# Antibody edits against a NIPSNAP domain-containing protein

The target is a NIPSNAP domain-containing protein from the Terrabacteria group.

Target sequence: MRIELTRFRVREGARAKVDEWMAFLNENEDAVRETLEPEEMYVETIFHEVVDNVDYLYWYSVQGESGQSVNHSEHWLDKHHVAFWKECIDDTYPGEDLTPRVHMVPQRVEAAMVPLVCE

Starting antibody Fv, numbered sequentially along each chain: VH: QVQLQQSGPRLVRPSQTLSLTCAISGDLISEKWRQWSWIRQSPSRGLEWLGRTYRVPFYLNDYAVSVKSRITVNPDTSRNQFTLQLNSVTPEDTALYYCARGLGEDGDHSHAFEYWGQGTLVTVSS VL: QSALTQPASVSGSPGQSITISCTGTSSDIGAYNFVSWYQQHPDKAPKVLLYEVSKRPSGVSSRFSGSKSGNTASLTISGLQAEDQADYHCSSYASDYTFVFGGGTKLTVL

Computed backbone of the complex, before any changes:
């Protein structure tokens, strides 16, 4: 089980495009869920912070170890998601990985964090 | 300690698909922040970057404009390798092909090529 | 898309210094500080000498130095040695998320 939290800096002036991106994801929840299962992505939450008029996005995830075999998705939602990423994220600023210290999940929830077998 | 070992055909006919494989040892294709590229070299064009695959929170690709309509670069986590697929090749695609890993500093901001495969000379002719 | 411009050849004598230029555009060398330099001996893969204009990877001699002004980057090799005889390539990350290379410079050590 991989637990990651990564901070990314938003491009100057891209806040409105980030809002559009987040609205896109929230409005297409069923399609988002379709992309998560092949990735073994059990939780994915995006946080937004503004510090001194600079926008940051924090990518929190809980993911299975085998989901890394999922390649370049041909799913239509992932194509839009990648386009938003390239427009919004400042790839000249280093991303920052934060170290998980404690991970607390009820046993019944943890037991559900397994790959789908019938598919 | 990182090593890249290439494999694939040396002769491909025009209009066919060129497929090359780069096997990775001493690192993992799934490692975050690693960038995995294909670069080719010919006497007429010198070095030419073709494309890459990399993982930040998810897998991304970038491709050179000159080949964007014909190229695919795929990671293969189960075999710890990545592949090049170049469709509809012509004699202009004859070159020495290299795979390369981006420079290994965290944060994906170095944008340089530290480890290179041994090279595969591919000839496209009938 | 547009290749970076390098001189086709340069020469120098042992112990001298030489500089190789690499000229691009405002979309590549002029856009960011992501210029790298590679040394390539005959029948060998390129080896990175510099990244981010002037940074040296571990194990690369301090005789290799880099600079940039506007759309032009420069590699300087001081104290030339016989083993420096090779091809030298510059590269830049571009604002369209691609990489461009120069045409290469053949260095001859006389």
């Amino acid at each position: 089980m991989r637990i990651e939290l990564t901070r990314f800096r938003v491009r100057e002036g891209a806040r409105a495009k980030v809002d559009e991106w987040m609205a896109f994801l929230n409005e297409n929840e069923d399609a988002v869920r379709e992309t998560l299962e092949p990735e073994e992505m059990y939780v994915e939450t995006i946080f937004h912070e503004v510090v001194d008029n600079v926008d940051y996005l924090y990518w929190y995830s809980v993911q299975g170890e085998s989901g890394q075999s999922v390649n370049h998705s041909e799913h239509w939602l992932d194509k839009h998601h990648v386009a938003f990423w390239k427009e919004c994220i400042d790839d000249t600023y280093p991303g920052e990985d934060l170290t998980p210290r404690v991970h607390m999940v009820p046993q019944r929830v943890e037991a559900a964090m397994v790959p789908l077998v019938c598919e | 300690q990182v090593q890249l070992q290439q494999s694939g055909p040396r002769l491909v006919r025009p209009s066919q698909t060129l497929s090359l494989t780069c096997a990775i040892s001493g690192d993992l294709i799934s490692e975050k922040w690693r960038q995995w590229s294909w670069i080719r070299q010919s006497p007429s064009r010198g070095l030419e970057w073709l494309g890459r695959t990399y993982r930040v929170p998810f897998y991304l690709n970038d491709y050179a404009v000159s080949v964007k309509s014909r190229i695919t670069v795929n990671p293969d986590t189960s075999r710890n390798q990545f592949t090049l697929q170049l469709n509809s090749v012509t004699p202009e695609d004859t070159a020495l092909y290299y795979c390369a890993r981006g420079l290994g500093e965290d944060g994906d901001h170095s944008h340089a090529f530290e480890y290179w495969g041994q090279g595969t000379l591919v000839t496209v002719s009938s | 898309q547009s290749a970076l411009t390098q001189p086709a050849s340069v020469s120098g004598s042992p112990g001298q210094s030489i500089t190789i230029s690499c000229t691009g555009t405002s979309s590549d060398i002029g856009a960011y500080n992501f210029v790298s330099w590679y040394q390539q001996h005959p029948d060998k893969a390129p080896k990175v000498l510099l990244y981010e204009v002037s940074k040296r990877p571990s194990g690369v001699s301090s005789r290799f130095s880099g600079s940039k002004s506007g759309n032009t980057a420069s590699l300087t090799i001081s104290g030339l040695q016989a083993e420096d005889q090779a091809d030298y390539h510059c590269s830049s990350y571009a604002s369209d998320y691609t990489f461009v290379f120069g045409g290469g410079t053949k260095l001859t050590v006389l």

All structures and binding outcomes here are computed predictions, not measurements.

## Heavy-chain S to H at position 30

Changing S to H at heavy-chain position 30 leaves predicted affinity about the same, so the starting design remains the template, the best design so far. Both CDR-H1 side chains merely graze target R2.

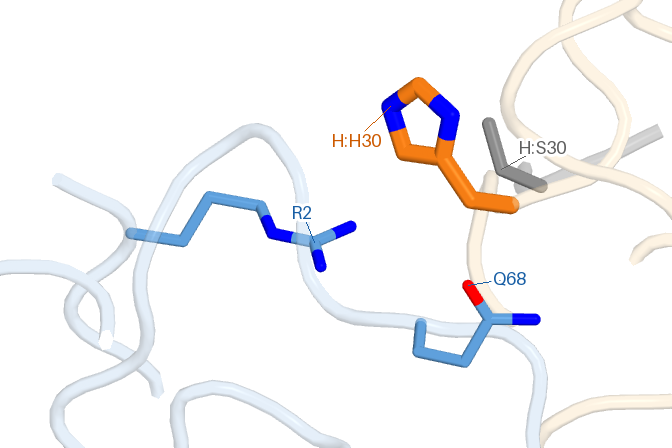
Heavy-chain S to H at position 30 near target R2 and Q68, with the old side chain gray, the new one orange and target residues blue. Throughout, dashed lines are the polar contacts of just the one model drawn; some don't hold up in repeat predictions, and the text doesn't count them.

## Heavy-chain D to K at position 108

The candidate with D to K at heavy-chain position 108 performs much like the template in silico and is set aside. This CDR-H3 aspartate only brushes target D91, and lysine finds no lasting partner, which may explain why reversing the charge matters little.

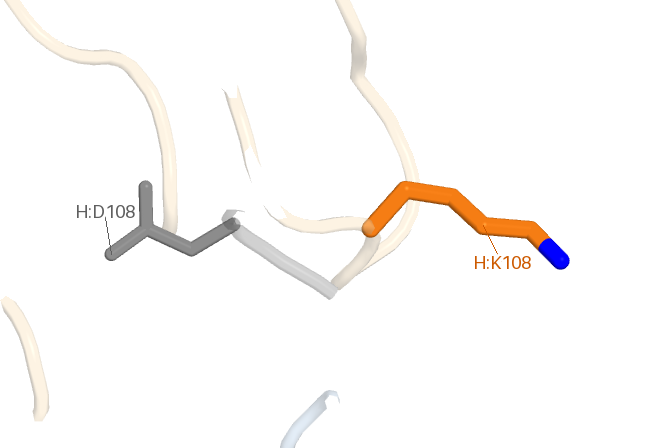
Heavy-chain D to K at position 108, with the old binder superimposed on the new pose.

## Heavy-chain K to E at position 32 and R to K at position 55

With heavy-chain K to E at position 32 and R to K at position 55, predicted affinity decreases, and the template stays. In CDR-H1, K32 forms salt bridges with target E4 and D97 and a hydrogen bond to target T6. Glutamate loses these and brings negative charge near both acids. In CDR-H2, K55 loses arginine's salt bridge to target E4 while remaining near the positive target R2. Repulsion and lost ion pairs are likely causes, though the edits are not separated.

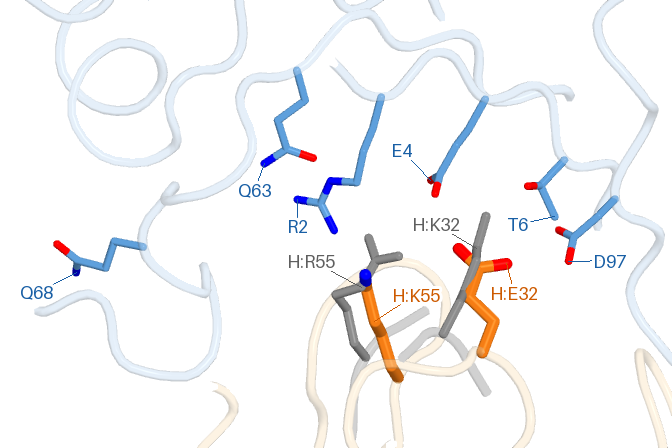
Heavy-chain K to E at position 32 and R to K at position 55, with target R2, E4, T6 and D97.

## Heavy-chain D to N at position 108

An edit of D to N at heavy-chain position 108 makes little difference in silico and is not kept. The neutral amide rests against target P94 instead of skimming target D91, without evident benefit.

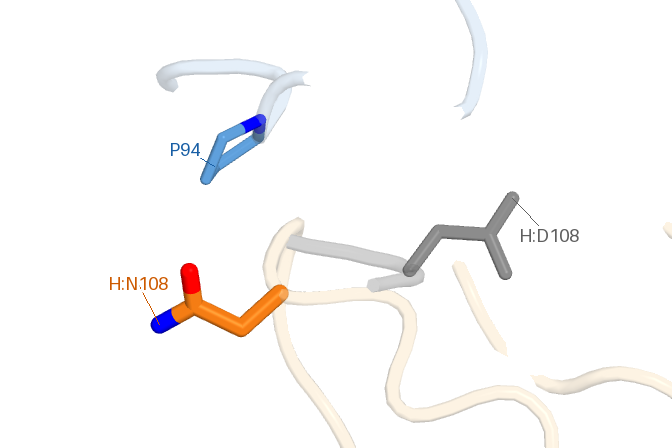
Heavy-chain D to N at position 108 beside target P94, with the old binder superimposed on the new pose.

## Heavy-chain N to S at position 61

After N to S at heavy-chain position 61, predicted affinity holds steady and the template is unchanged. This CDR-H2 residue keeps its backbone hydrogen bond to target K86 and trades a hydrogen bond to target H72 for one to target N71, apparently an even exchange.

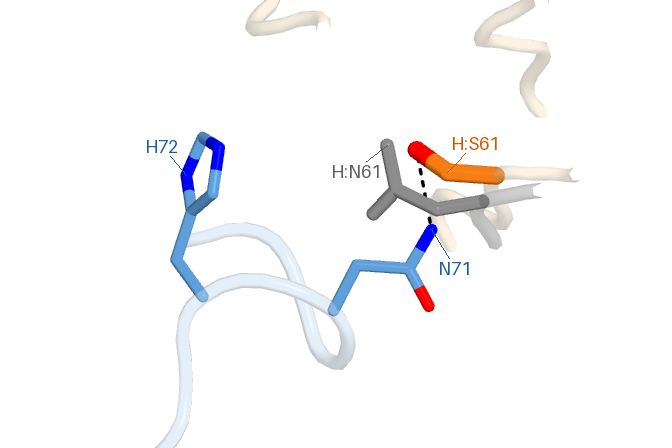
Heavy-chain N to S at position 61, with target N71 and H72.

## Heavy-chain F to G at position 58

The candidate carrying F to G at heavy-chain position 58 underperforms in silico and is dropped. The CDR-H2 phenylalanine lies against target helix residues H81 and W85, whereas glycine makes no stable contact. Lost aromatic packing probably accounts for the decline, and glycine may also loosen the loop.

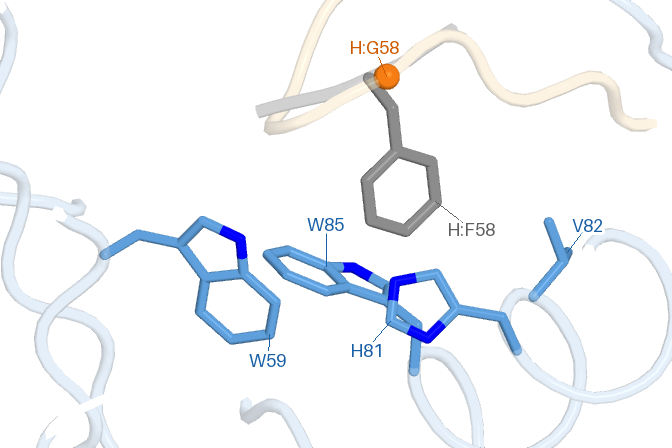
Heavy-chain F to G at position 58, with target W59, H81, V82 and W85.

## Heavy-chain Y to H at position 59

With Y to H at heavy-chain position 59, the candidate roughly matches the template in silico, and tyrosine stays. In this CDR-H2 position tyrosine scarcely reaches target V70, while histidine settles against target S69 and N71. Extra contact with this target loop seems to add little.

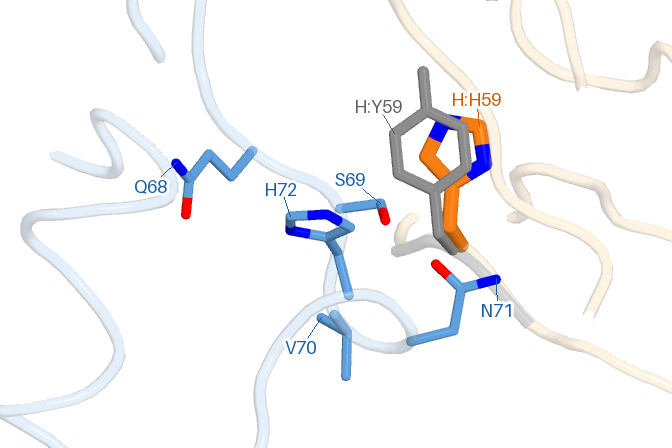
Heavy-chain Y to H at position 59, with target S69, V70 and N71.

## Heavy-chain W to H at position 33 and R to L at position 55

Combining heavy-chain W to H at position 33 with R to L at position 55 leaves predicted affinity similar, and neither edit is kept. In CDR-H1, W33 lies across target T6, F8, G95 and D97. Histidine retains only the G95 contact and the hydrogen bond to D97. Leucine gives up the salt bridge to target E4 but also removes a positive charge near target R2. That relief might offset the losses, though the contacts do not clearly explain the result.

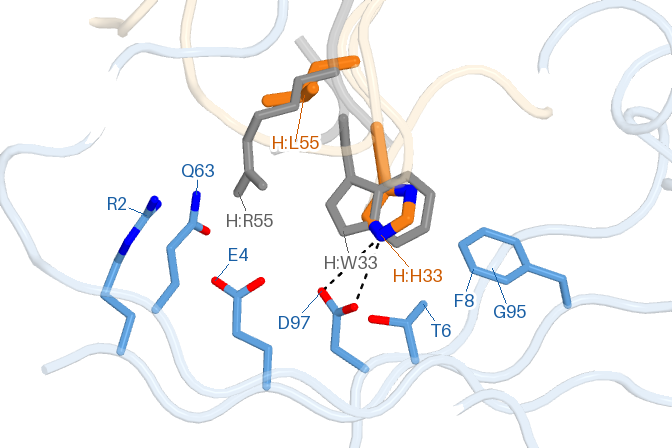
Heavy-chain W to H at position 33 and R to L at position 55, with target R2, E4, T6, F8, G95 and D97.

## Heavy-chain H to P at position 109

The candidate carrying H to P at heavy-chain position 109 outperforms the template in silico and replaces it. Histidine meets only target P94, whereas proline fits along target T92, Y93 and P94. Broader packing plausibly helps, and proline's restricted backbone may also steady CDR-H3.

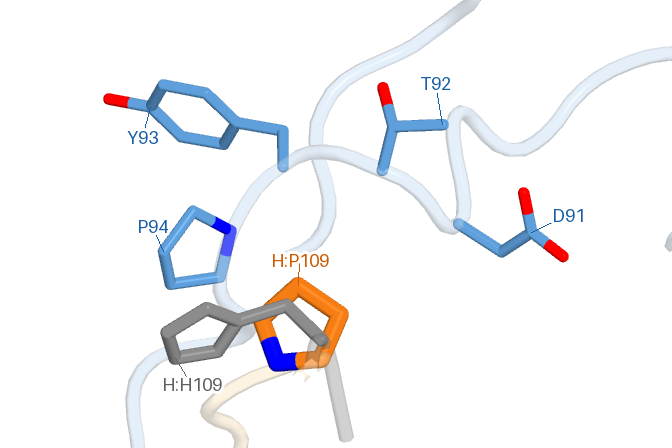
Heavy-chain H to P at position 109, with target T92, Y93 and P94.

## Heavy-chain H to F at position 111

After H to F at heavy-chain position 111, predicted affinity increases, and the edit joins the template. This CDR-H3 residue exchanges a hydrogen bond to the backbone of target D91 for packing against target T92. A nonpolar ring may suit this spot because it sheds water more readily than histidine does.

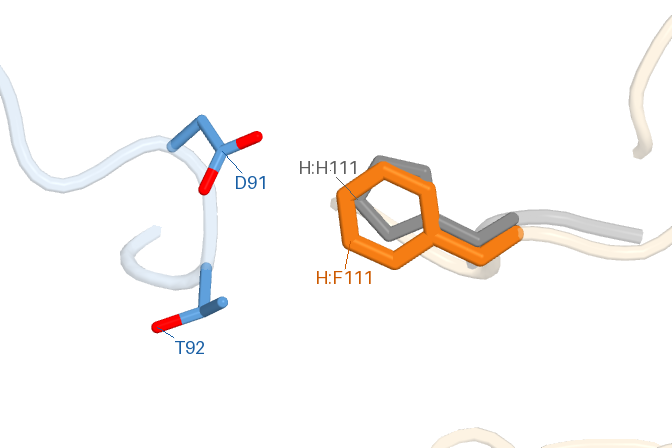
Heavy-chain H to F at position 111, with target D91 and T92.

## Heavy-chain P to T at position 57 and light-chain Y to R at position 97

Pairing P to T at heavy-chain position 57 with Y to R at light-chain position 97 increases predicted affinity, and both edits carry forward. In CDR-H2, threonine keeps proline's contact with target W59 but loses target F8 and W85. In CDR-L3, arginine gives up tyrosine's hydrogen bonds to target R11 and the K86 backbone, and forms a salt bridge with target D91. Heavy-chain D108 also gains contact with target P94. The new ion pair may outweigh arginine's proximity to the positive target R11 and K86, but neither edit can be credited alone.

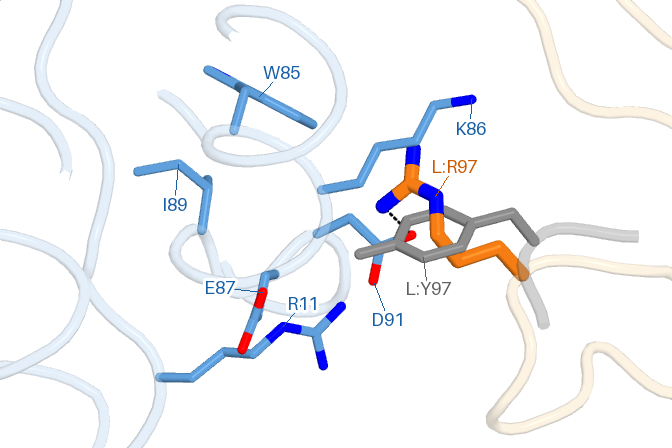
Light-chain Y to R at position 97, with target R11, K86 and D91.

## Heavy-chain Y to W at position 59

Changing Y to W at heavy-chain position 59 has little effect on predicted affinity, so the template stands. Tyrosine now lies against target N71. Tryptophan additionally reaches target H72 and hydrogen-bonds to the backbone of target V70. Elsewhere, heavy-chain T53 gains a hydrogen bond to target H72, while heavy-chain F111 loses a contact with target D91. As with histidine, added contacts bring no clear advantage.

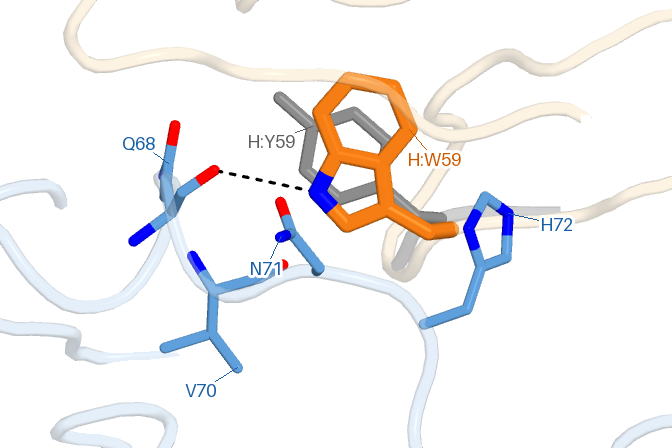
Heavy-chain Y to W at position 59, with target V70, N71 and H72.

## Heavy-chain W to H at position 33

Made alone, W to H at heavy-chain position 33 underperforms in silico and is discarded. The hydrogen bond to target D97 survives, but packing against target T6, F8, G95 and D97 disappears. Heavy-chain T77, D108 and F111 also lose contacts, while heavy-chain K32 and light-chain R97 gain some. The smaller ring probably covers this surface less well. Its earlier tolerance could reflect either the accompanying leucine or the different template.

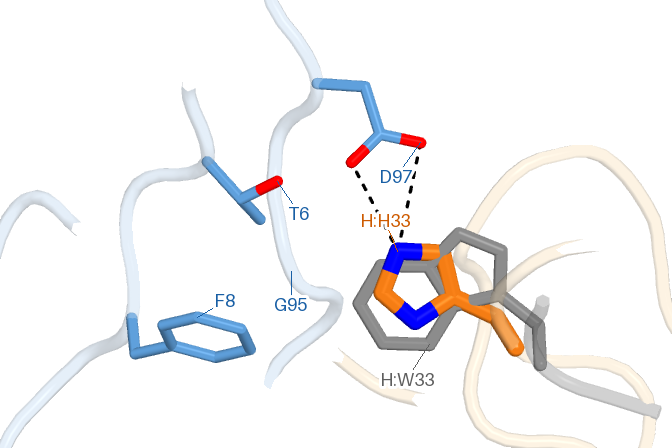
Heavy-chain W to H at position 33, with target T6, F8, G95 and D97.

## Heavy-chain G to I at position 107 and light-chain Y to L at position 32

With G to I at heavy-chain position 107 and Y to L at light-chain position 32, predicted affinity decreases, and neither is retained. The CDR-H3 glycine makes a backbone-to-backbone hydrogen bond with target G95, which isoleucine replaces with packing against target G95 and E96. In CDR-L1, leucine contacts target T92 as tyrosine does. Branched isoleucine may disturb the backbone pairing, although losing the light-chain aromatic ring could also contribute.

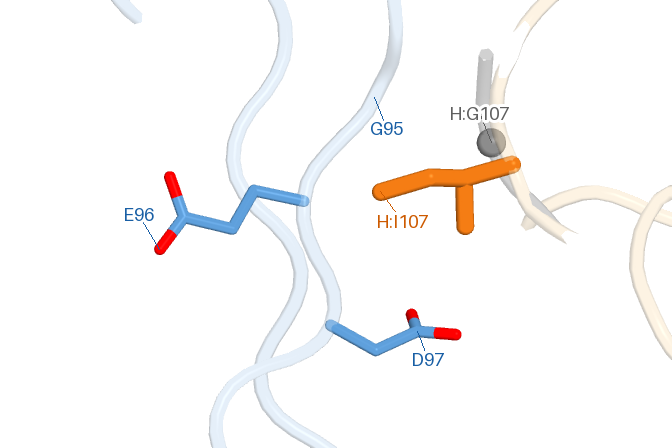
Heavy-chain G to I at position 107, with target G95, E96 and D97.

## The final design and what the predictions favor

The best design far outperforms the start in silico. It carries heavy-chain P to T at position 57, H to P at position 109 and H to F at position 111, plus light-chain Y to R at position 97.

Final sequence: VH: QVQLQQSGPRLVRPSQTLSLTCAISGDLISEKWRQWSWIRQSPSRGLEWLGRTYRVTFYLNDYAVSVKSRITVNPDTSRNQFTLQLNSVTPEDTALYYCARGLGEDGDPSFAFEYWGQGTLVTVSS VL: QSALTQPASVSGSPGQSITISCTGTSSDIGAYNFVSWYQQHPDKAPKVLLYEVSKRPSGVSSRFSGSKSGNTASLTISGLQAEDQADYHCSSYASDRTFVFGGGTKLTVL

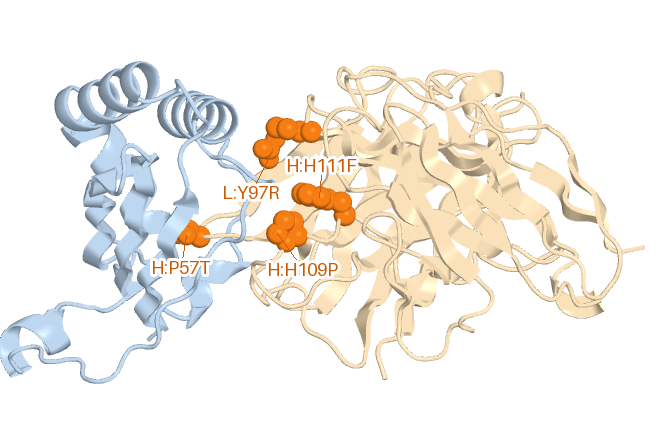
The final complex, with the target pale blue, the binder pale orange and side chains that differ from the start as orange spheres.

Around target E4, T6, F8 and D97, the predictions favor a positive side chain at heavy-chain position 32 and a broad aromatic ring at 33. Against target helix residues H81, V82 and W85, they favor an aromatic at heavy-chain position 58, flanked in the model by nonpolar heavy-chain V56 and L60.

Along the target loop from D91 to G95, the favored residues are proline at heavy-chain position 109 and phenylalanine at 111, each supported by a single edit. Light-chain R97 facing target D91, heavy-chain T57 against target W59 and retention of heavy-chain G107 are supported only by paired edits.

The predictions argue against stripping the ring from heavy-chain position 58 or shrinking the one at 33 on its own, and more tentatively against an acid at heavy-chain 32 or bulk at 107. The edits tried at heavy-chain positions 30, 59, 61 and 108 barely alter predicted affinity, even when they add contacts.